# Minibinder substitutions against an MmcQ/YjbR family protein

The target is an MmcQ/YjbR family DNA-binding protein from Desulfovibrio.

Target sequence: MPARGAILAYVREKFGTEPEYPWARYPHYAVLRHQQGRKWYALIMDVPPDRLGLAGDGPVEIINLKSDGALDLLISGTPGILPAYHMDKRHWVSILLDGGITPEELFALIDASHALTGGRAGGPRRHRMPLAK

Starting binder sequence: GLDPNSPEGRYARNLADAEKAHAIQRAAPIFFKRQLRELTSPAERRALINRFRRYSRAFIASIKDPQTKRHFLELLRAQ

Folding the sequences together gives this model.
């Protein structure tokens, strides 16, 4: 099971990313963004499970990653991959870190998200969370 | 400024499109292989194979760069 620490080590080594914690109210929400430019490619959150339609007590950890229509077809129905939480559901997905995804699978999706946001089209900029209520 | 429909603008878009296609395609064998291995029902295996076939068609259709699109069509035929 990929832990937050393993994710942070991976993106630091591969992309030079240092996590940012832009919200004092949510000190564990980590934004991963490109070194060049300001676009996010990932957001790690701890959320109540009922917000994700899940049973259980205590917060669960997710990572939000950029997707597109072709990638959505590939990953649709995979256990632990959910419709995006707090992100535009048309362009993002949420992944439970303890939902059965392997590090190899997760790192491949992180790489795809980084590539999808690396051009001039991409994810949200630093000072805005692009959330529909 | 750079016209996105100029030869230079199209070349830049095609390079970015190719980089995205290659990153997304690296994920495909990882997810397909694990999911296929974990299924025991012929109906579920058939459904997974059909979803992967739909993915392959959608993925290739989404590629704008002609050289990159041809590359993945050739890979699909060889697999």
């Amino acid at each position: 099971m990929p832990a937050r620490g393993a994710i942070l080590a991976y993106v630091r080594e591969k992309f030079g990313t240092e996590p940012e914690y832009p919200w004092a109210r949510y000190p564990h929400y980590a934004v991963l963004r490109h070194q060049q430019g300001r676009k996010w490619y990932a957001l790690i959150m701890d959320v109540p499970p009922d917000r994700l339609g899940l049973a259980g007590d205590g917060p669960v950890e997710i990572i939000n990653l950029k997707s597109d229509g072709a990638l959505d077809l590939l990953i649709s129905g995979t256990p632990g991959i959910l419709p995006a939480y707090h992100m535009d559901k048309r362009h993002w997905v949420s992944i439970l870190l303890d939902g059965g995804i392997t590090p190899e699978e997760l790192f491949a999706l992180i790489d795809a998200s980084h590539a999808l946001t690396g051009g001039r089209a991409g994810g949200p900029r630093r000072h805005r969370m692009p959330l529909a209520k | 400024g750079l016209d996105p429909n100029s030869p230079e603008g199209r070349y830049a878009r095609n390079l970015a499109d190719a980089e995205k296609a290659h990153a997304i395609q690296r994920a495909a064998p990882i997810f397909f292989k694990r999911q296929l291995r974990e299924l025991t029902s012929p109906a579920e295996r058939r459904a997974l194979i059909n979803r992967f076939r739909r993915y392959s068609r959608a993925f290739i259709a989404s590629i704008k760069d002609p050289q990159t699109k041809r590359h993945f069509l050739e890979l699909l035929r060889a697999q």

Every structure and outcome here is a computed prediction, not an experimental measurement.

## The binder's two helices

Q: With A23I + R51A, does the binder become less sticky toward the target?

A: Yes, it is predicted to be less sticky. Binder Ala23, in helix 1, grazes target Asp111, Ala112 and Ala115, while binder Arg51, in helix 2, hydrogen-bonds to the backbone of target Ser76. The variant has no reliable placement. Added bulk or the missing hydrogen-bond donor could be responsible.

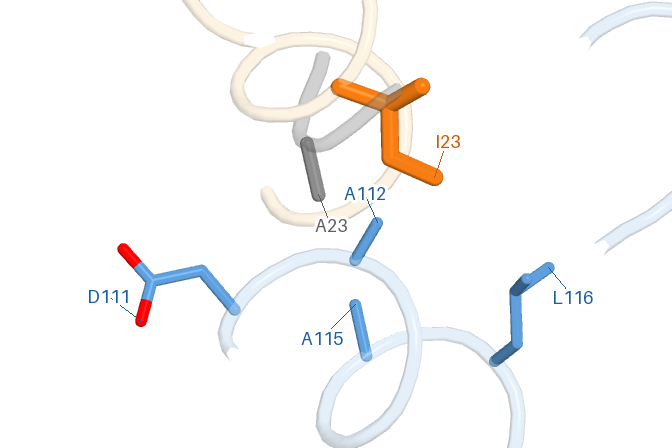
A23I, with the old side chain in gray, the new one in orange, and target Asp111, Ala112, Ala115 and Leu116 in blue. In every panel, a dashed line is a polar contact in that particular model; the text counts only contacts that most of the models share.

Q: How does F31S look for binding?

A: Very poor; predicted binding deteriorates sharply. Binder Phe31, in helix 1, nestles against target Leu74, Ile75, Thr78, Glu105 and Leu109. With serine, no convincing complex forms, probably because a small polar group cannot cover this largely hydrophobic patch.

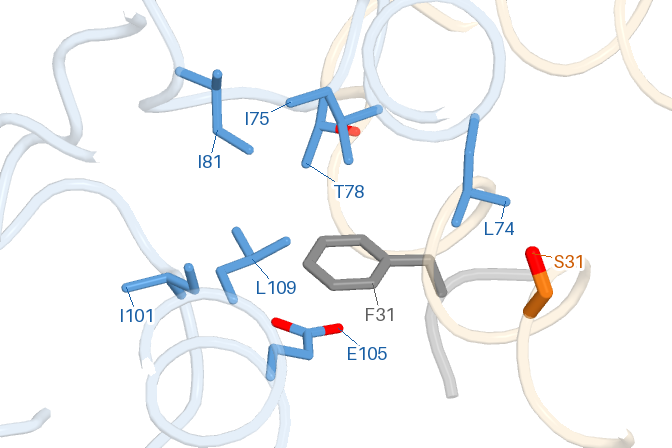
F31S, overlaid on the earlier design's pose, with target Leu74, Ile75, Thr78, Glu105 and Leu109.

Q: Does the S62F variant lose affinity for the target?

A: Yes, much of the predicted affinity is lost. Binder Ser62, in helix 2, has no consistent contact with the target, yet phenylalanine leaves the binding position uncertain. The contacts do not explain this.

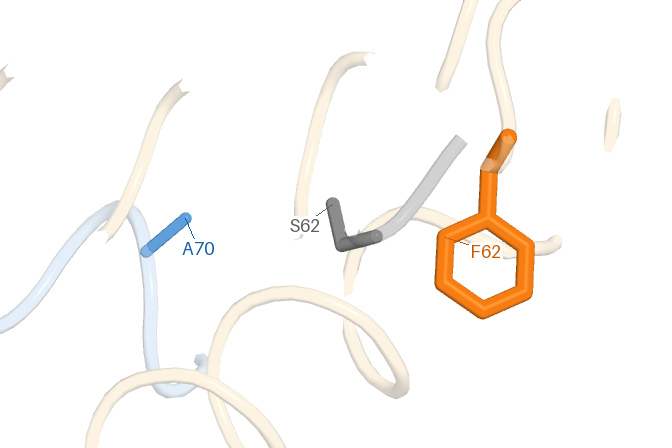
S62F, overlaid on the earlier design's pose, with target Ala70.

Q: With Q35F, does the binder become less sticky?

A: Yes, far less sticky in the prediction. Binder Gln35, in helix 1, hydrogen-bonds to target Thr78. Phenylalanine cannot make that bond and needs more room, which may be why the variant cannot be placed reliably.

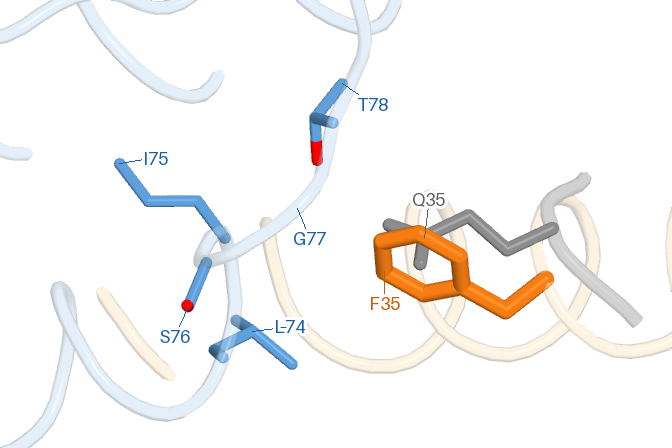
Q35F beside target Leu74, Ile75, Ser76, Gly77 and Thr78.

Q: How does R34Y look for binding?

A: Very poor; modelled binding falls steeply. Binder Arg34, in helix 1, rests against target Glu105 and forms a salt bridge with it. Tyrosine yields no dependable complex, plausibly because its neutral ring replaces neither the charge nor the flexible reach. The starting binder remains the best design so far.

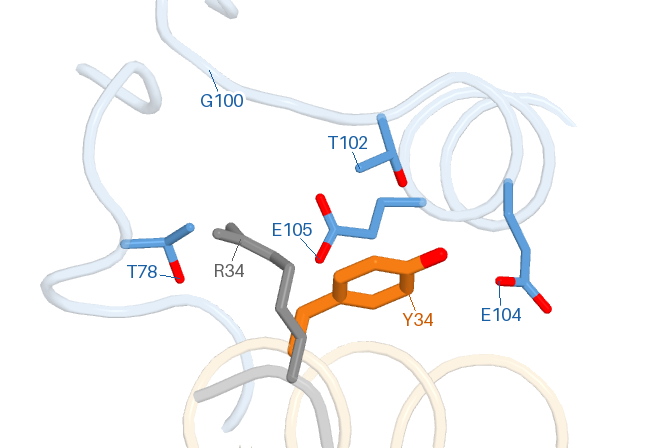
R34Y, overlaid on the earlier design's pose, with target Thr78, Gly100, Thr102, Glu104 and Glu105.

## Along helix 1 and across to the target's backbone

Q: Does the K20R variant lose affinity?

A: No, it gains predicted affinity. Binder Lys20, in helix 1, lies against target Leu116. Arginine keeps that contact and adds a salt bridge to target Asp68, although binder Ile24 loses its packing against the same leucine. The broad, charged tip of arginine may reach the aspartate more easily. K20R is carried forward.

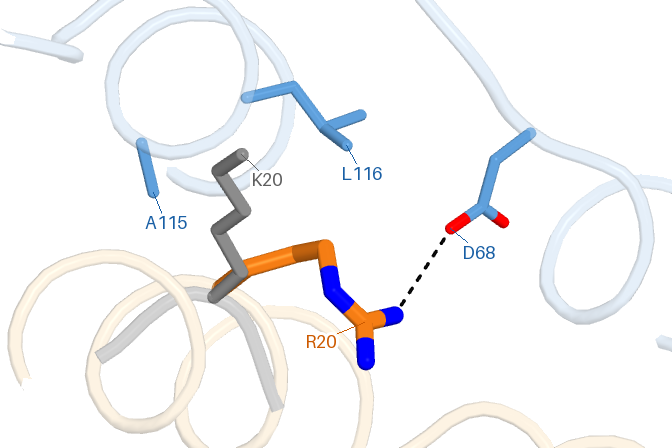
K20R with target Asp68, Ala115 and Leu116.

Q: With A27L, does the binder become less sticky?

A: No, it is expected to be about as sticky as the best design so far. Binder Ala27, in helix 1, only brushes target Leu74 and Ala108, whereas leucine presses against Ala108 and Leu109. Binder Arg26 also gains a salt bridge to target Asp111 but approaches the like-charged target Lys14. These effects may cancel, and Ala27 stays.

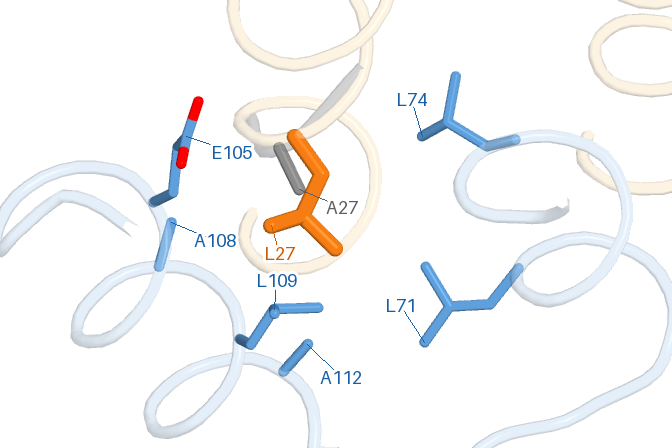
A27L among target Leu71, Leu74, Glu105, Ala108, Leu109 and Ala112.

Q: How does R51F look for binding?

A: Very poor; computed binding deteriorates greatly. In the best design so far, binder Arg51 hydrogen-bonds to the backbone of target Leu73 and Ser76. Phenylalanine merely skims Leu73. Its ring offers backbone oxygens no hydrogen bond, a likely reason for the loss, so Arg51 stays.

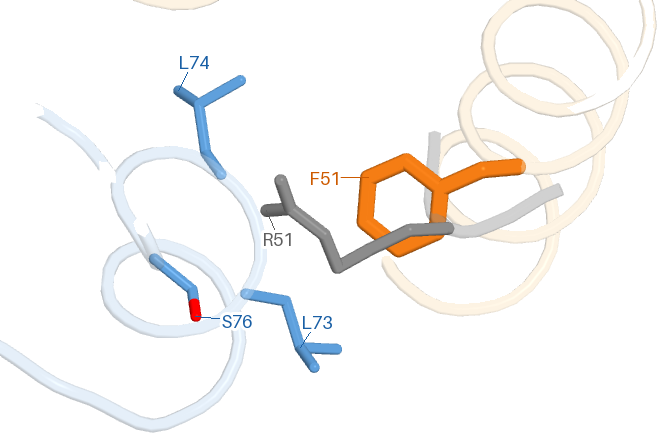
R51F with target Leu73, Leu74 and Ser76.

Q: Does the E19A variant lose affinity?

A: No, predicted affinity is roughly preserved. Either side chain at this helix 1 position makes only glancing contact with target Ala115. Binder Arg51 loses its bond to the backbone of target Ser76, suggesting that this particular bond is dispensable. E19A is not kept.

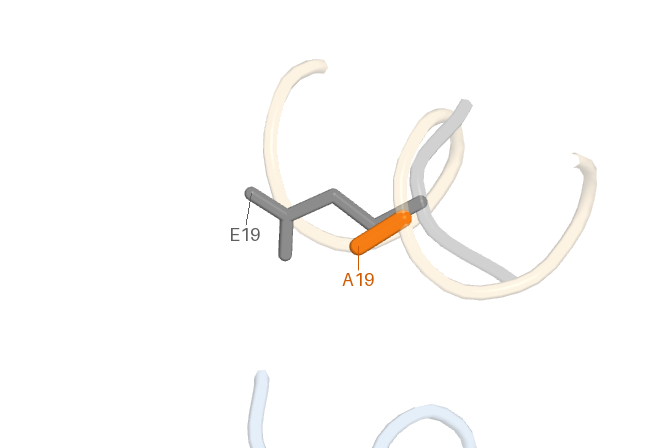
E19A, with no target residue near enough to be drawn.

Q: With R20H, does the binder become less sticky?

A: Yes, it is predicted to be much less sticky. Binder His20 lies against target Ala115 as well as Leu116, but makes a hydrogen bond to target Asp68 where arginine makes a salt bridge. Histidine is shorter and mostly neutral, so length and charge probably matter. Binder Arg26 again pairs with target Asp111 while nearing target Lys14. Arg20 stays.

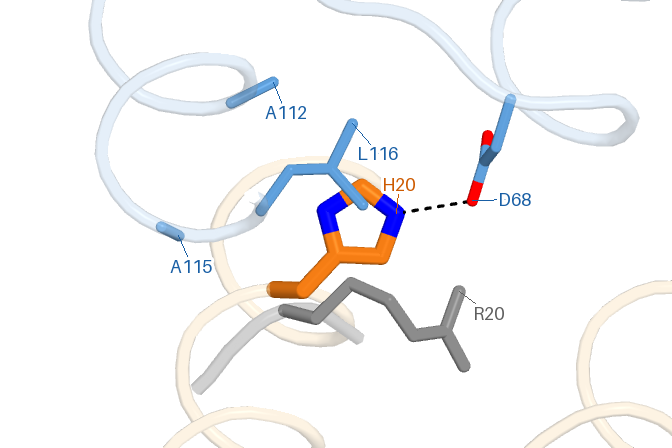
R20H with target Asp68, Ala112, Ala115 and Leu116.

## Around target Thr78 and Glu105

Q: How does I30V + Q35E look for binding?

A: Unremarkable, with predicted binding about unchanged. Binder Val30, in helix 1, keeps isoleucine's packing against target Glu104 and Glu105. Binder Gln35 hydrogen-bonds to target Thr78 and the Leu74 backbone, whereas glutamate leans on target Gly77. Binder Arg51 shifts from the backbone of target Ser76 to its side chain. The pair is tolerated but not adopted.

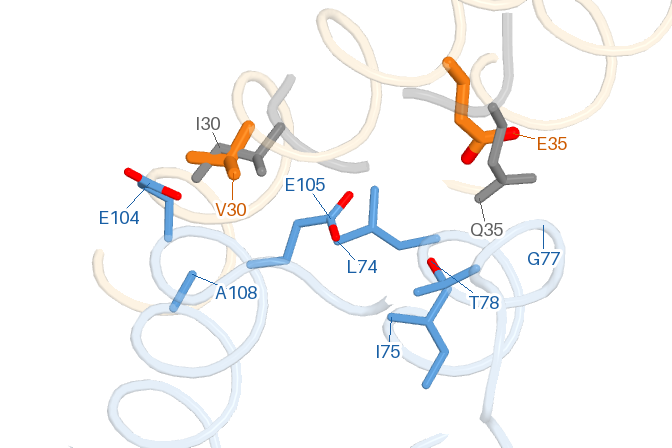
I30V + Q35E with target Leu74, Gly77, Thr78, Glu104 and Glu105.

Q: Does the Q35F + R51K variant lose affinity?

A: Yes, predicted affinity drops steeply. Binder Gln35 and Arg51 both hydrogen-bond to the target stretch from Leu73 to Thr78, and replacing them leaves no trustworthy arrangement. Q35F is already very damaging alone in the starting binder, so the effect of the shorter lysine is unclear. Neither is kept.

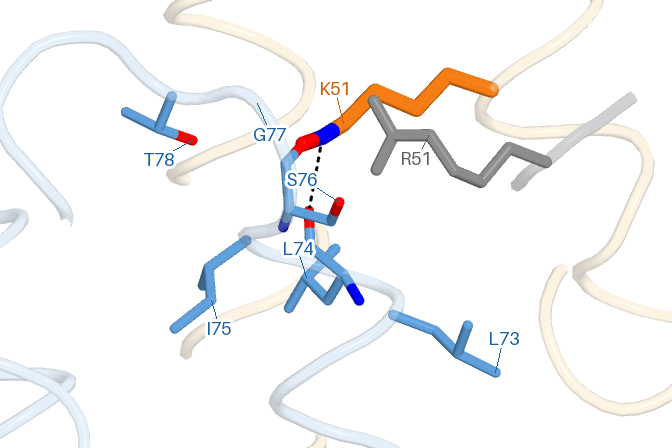
R51K beside the target stretch from Leu73 to Thr78.

Q: With F31H + R34K, does the binder become less sticky?

A: Yes, far less sticky as modelled. Binder His31 retains much of phenylalanine's packing and hydrogen-bonds to target Thr78 and Glu105, but loses target Leu109. Binder Lys34 keeps arginine's bond to the backbone of target Gly100 and touches target Thr102 and Glu105, without the salt bridge.

Elsewhere, binder Ile24 and Ala27 gain packing against target Leu116 and Ala108 respectively, while binder Ala28 loses target Leu74. The new contacts apparently cannot offset a more polar ring and a missing charge pair, though the blame cannot be divided. Both substitutions are dropped.

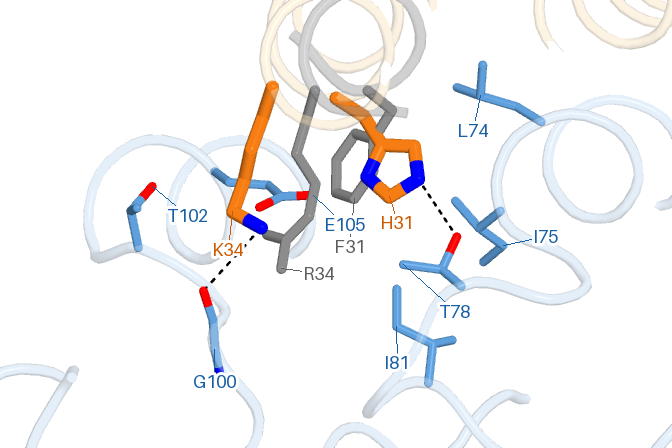
F31H + R34K with target Leu74, Ile75, Thr78, Gly100, Thr102 and Glu105.

## The target helix from Ala70 to Leu74

Q: How does F32R + F59Q look for binding?

A: Very poor; predicted binding weakens greatly. Binder Phe32, in helix 1, has no lasting target contact, and binder Phe59, in helix 2, just grazes target Ala70. So little contact does not explain the variant's uncertain placement, although either ring might support the binder's own fold. Both phenylalanines stay.

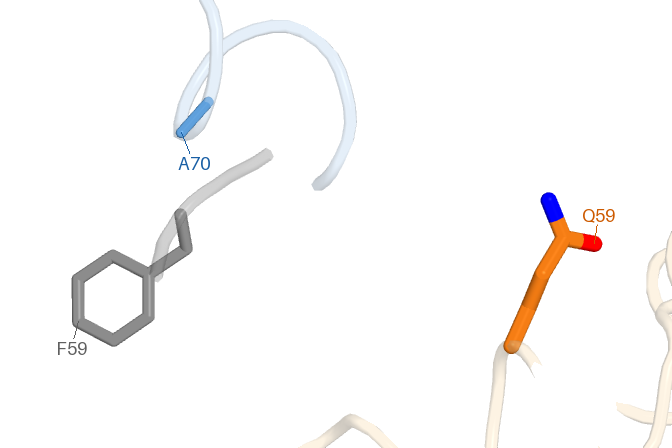
F59Q, overlaid on the earlier design's pose, with target Ala70.

Q: Does the I24L + Y55M variant lose affinity?

A: Yes, computed affinity is lost. At binder position 24, in helix 1, either side chain lightly touches target Asp68, Leu71 and Ala112. In helix 2, binder Tyr55 covers target Ala70 and Leu74, whereas methionine moves onto target Leu73. Binder Arg26 also nears target Lys14. The shifted packing may be the cost, but neither substitution is tested alone. The pair is set aside.

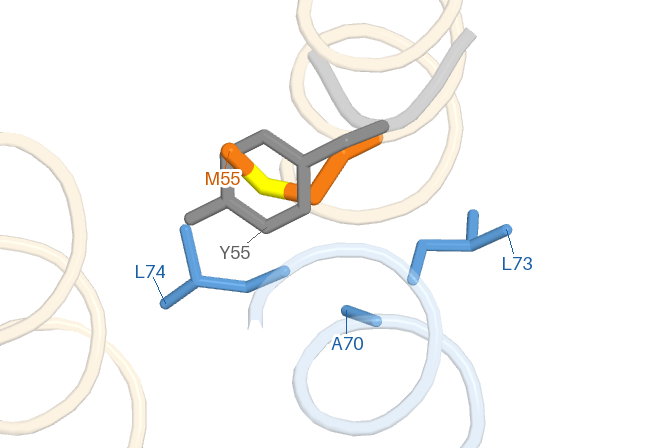
Y55M with target Ala70, Leu73 and Leu74.

Q: With A28M + Y55I, does the binder become less sticky?

A: No, it is predicted to become stickier. Binder Met28, in helix 1, meets target Leu74 as alanine does, but with a larger nonpolar side chain. Binder Ile55 keeps target Ala70 and Leu74 and adds Leu73, and binder Phe59 settles against target Ala70.

Fuller hydrophobic coverage plausibly outweighs binder Arg26 approaching target Lys14 and binder Arg51 losing the backbone of target Ser76. Neither substitution can be credited separately, and both are carried forward.

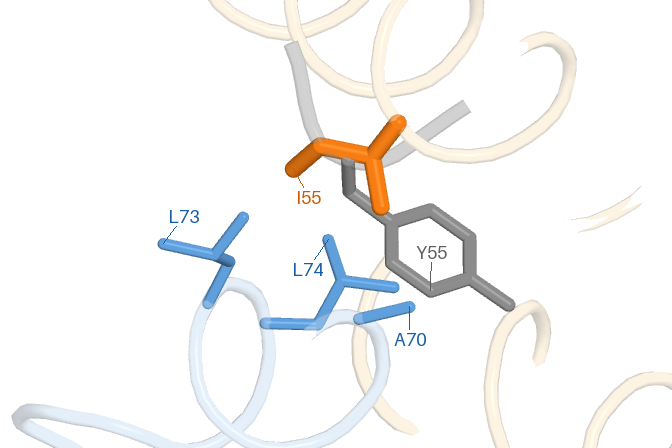
Y55I with target Ala70, Leu73 and Leu74.

## The whole interface

The best design overall carries K20R + A28M + Y55I. It is predicted to bind far better than the starting binder, and its interface is modelled with confidence.

Final binder sequence: GLDPNSPEGRYARNLADAERAHAIQRAMPIFFKRQLRELTSPAERRALINRFRRISRAFIASIKDPQTKRHFLELLRAQ

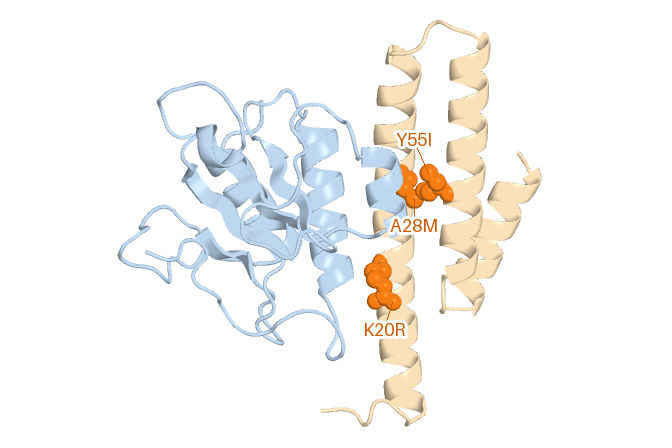
The final complex, with the target in pale blue, the binder in pale orange and the side chains of K20R + A28M + Y55I as orange spheres.

The predictions favor a hydrophobic center. Binder Phe31 supplies a nonpolar ring against target Ile75 and Leu109, while binder Met28, Phe52, Ile55 and Phe59 together cover target Ala70, Leu73 and Leu74.

Around that center, they favor long polar side chains. Binder Arg34 pairs with target Glu105, and binder Gln35 and Arg51 hydrogen-bond to the target backbone at Leu74 and Leu73 respectively. At binder position 20, arginine is preferred to lysine or histidine. It lies against target Ala115 and Leu116, although its salt bridge to target Asp68 is not evident in the final model.

The predictions tolerate E19A, A27L and I30V + Q35E. In the binder, they argue against a small polar residue at 31, aromatic replacements at 20, 34, 35, 51 or 62, and making Phe32 and Phe59 polar together.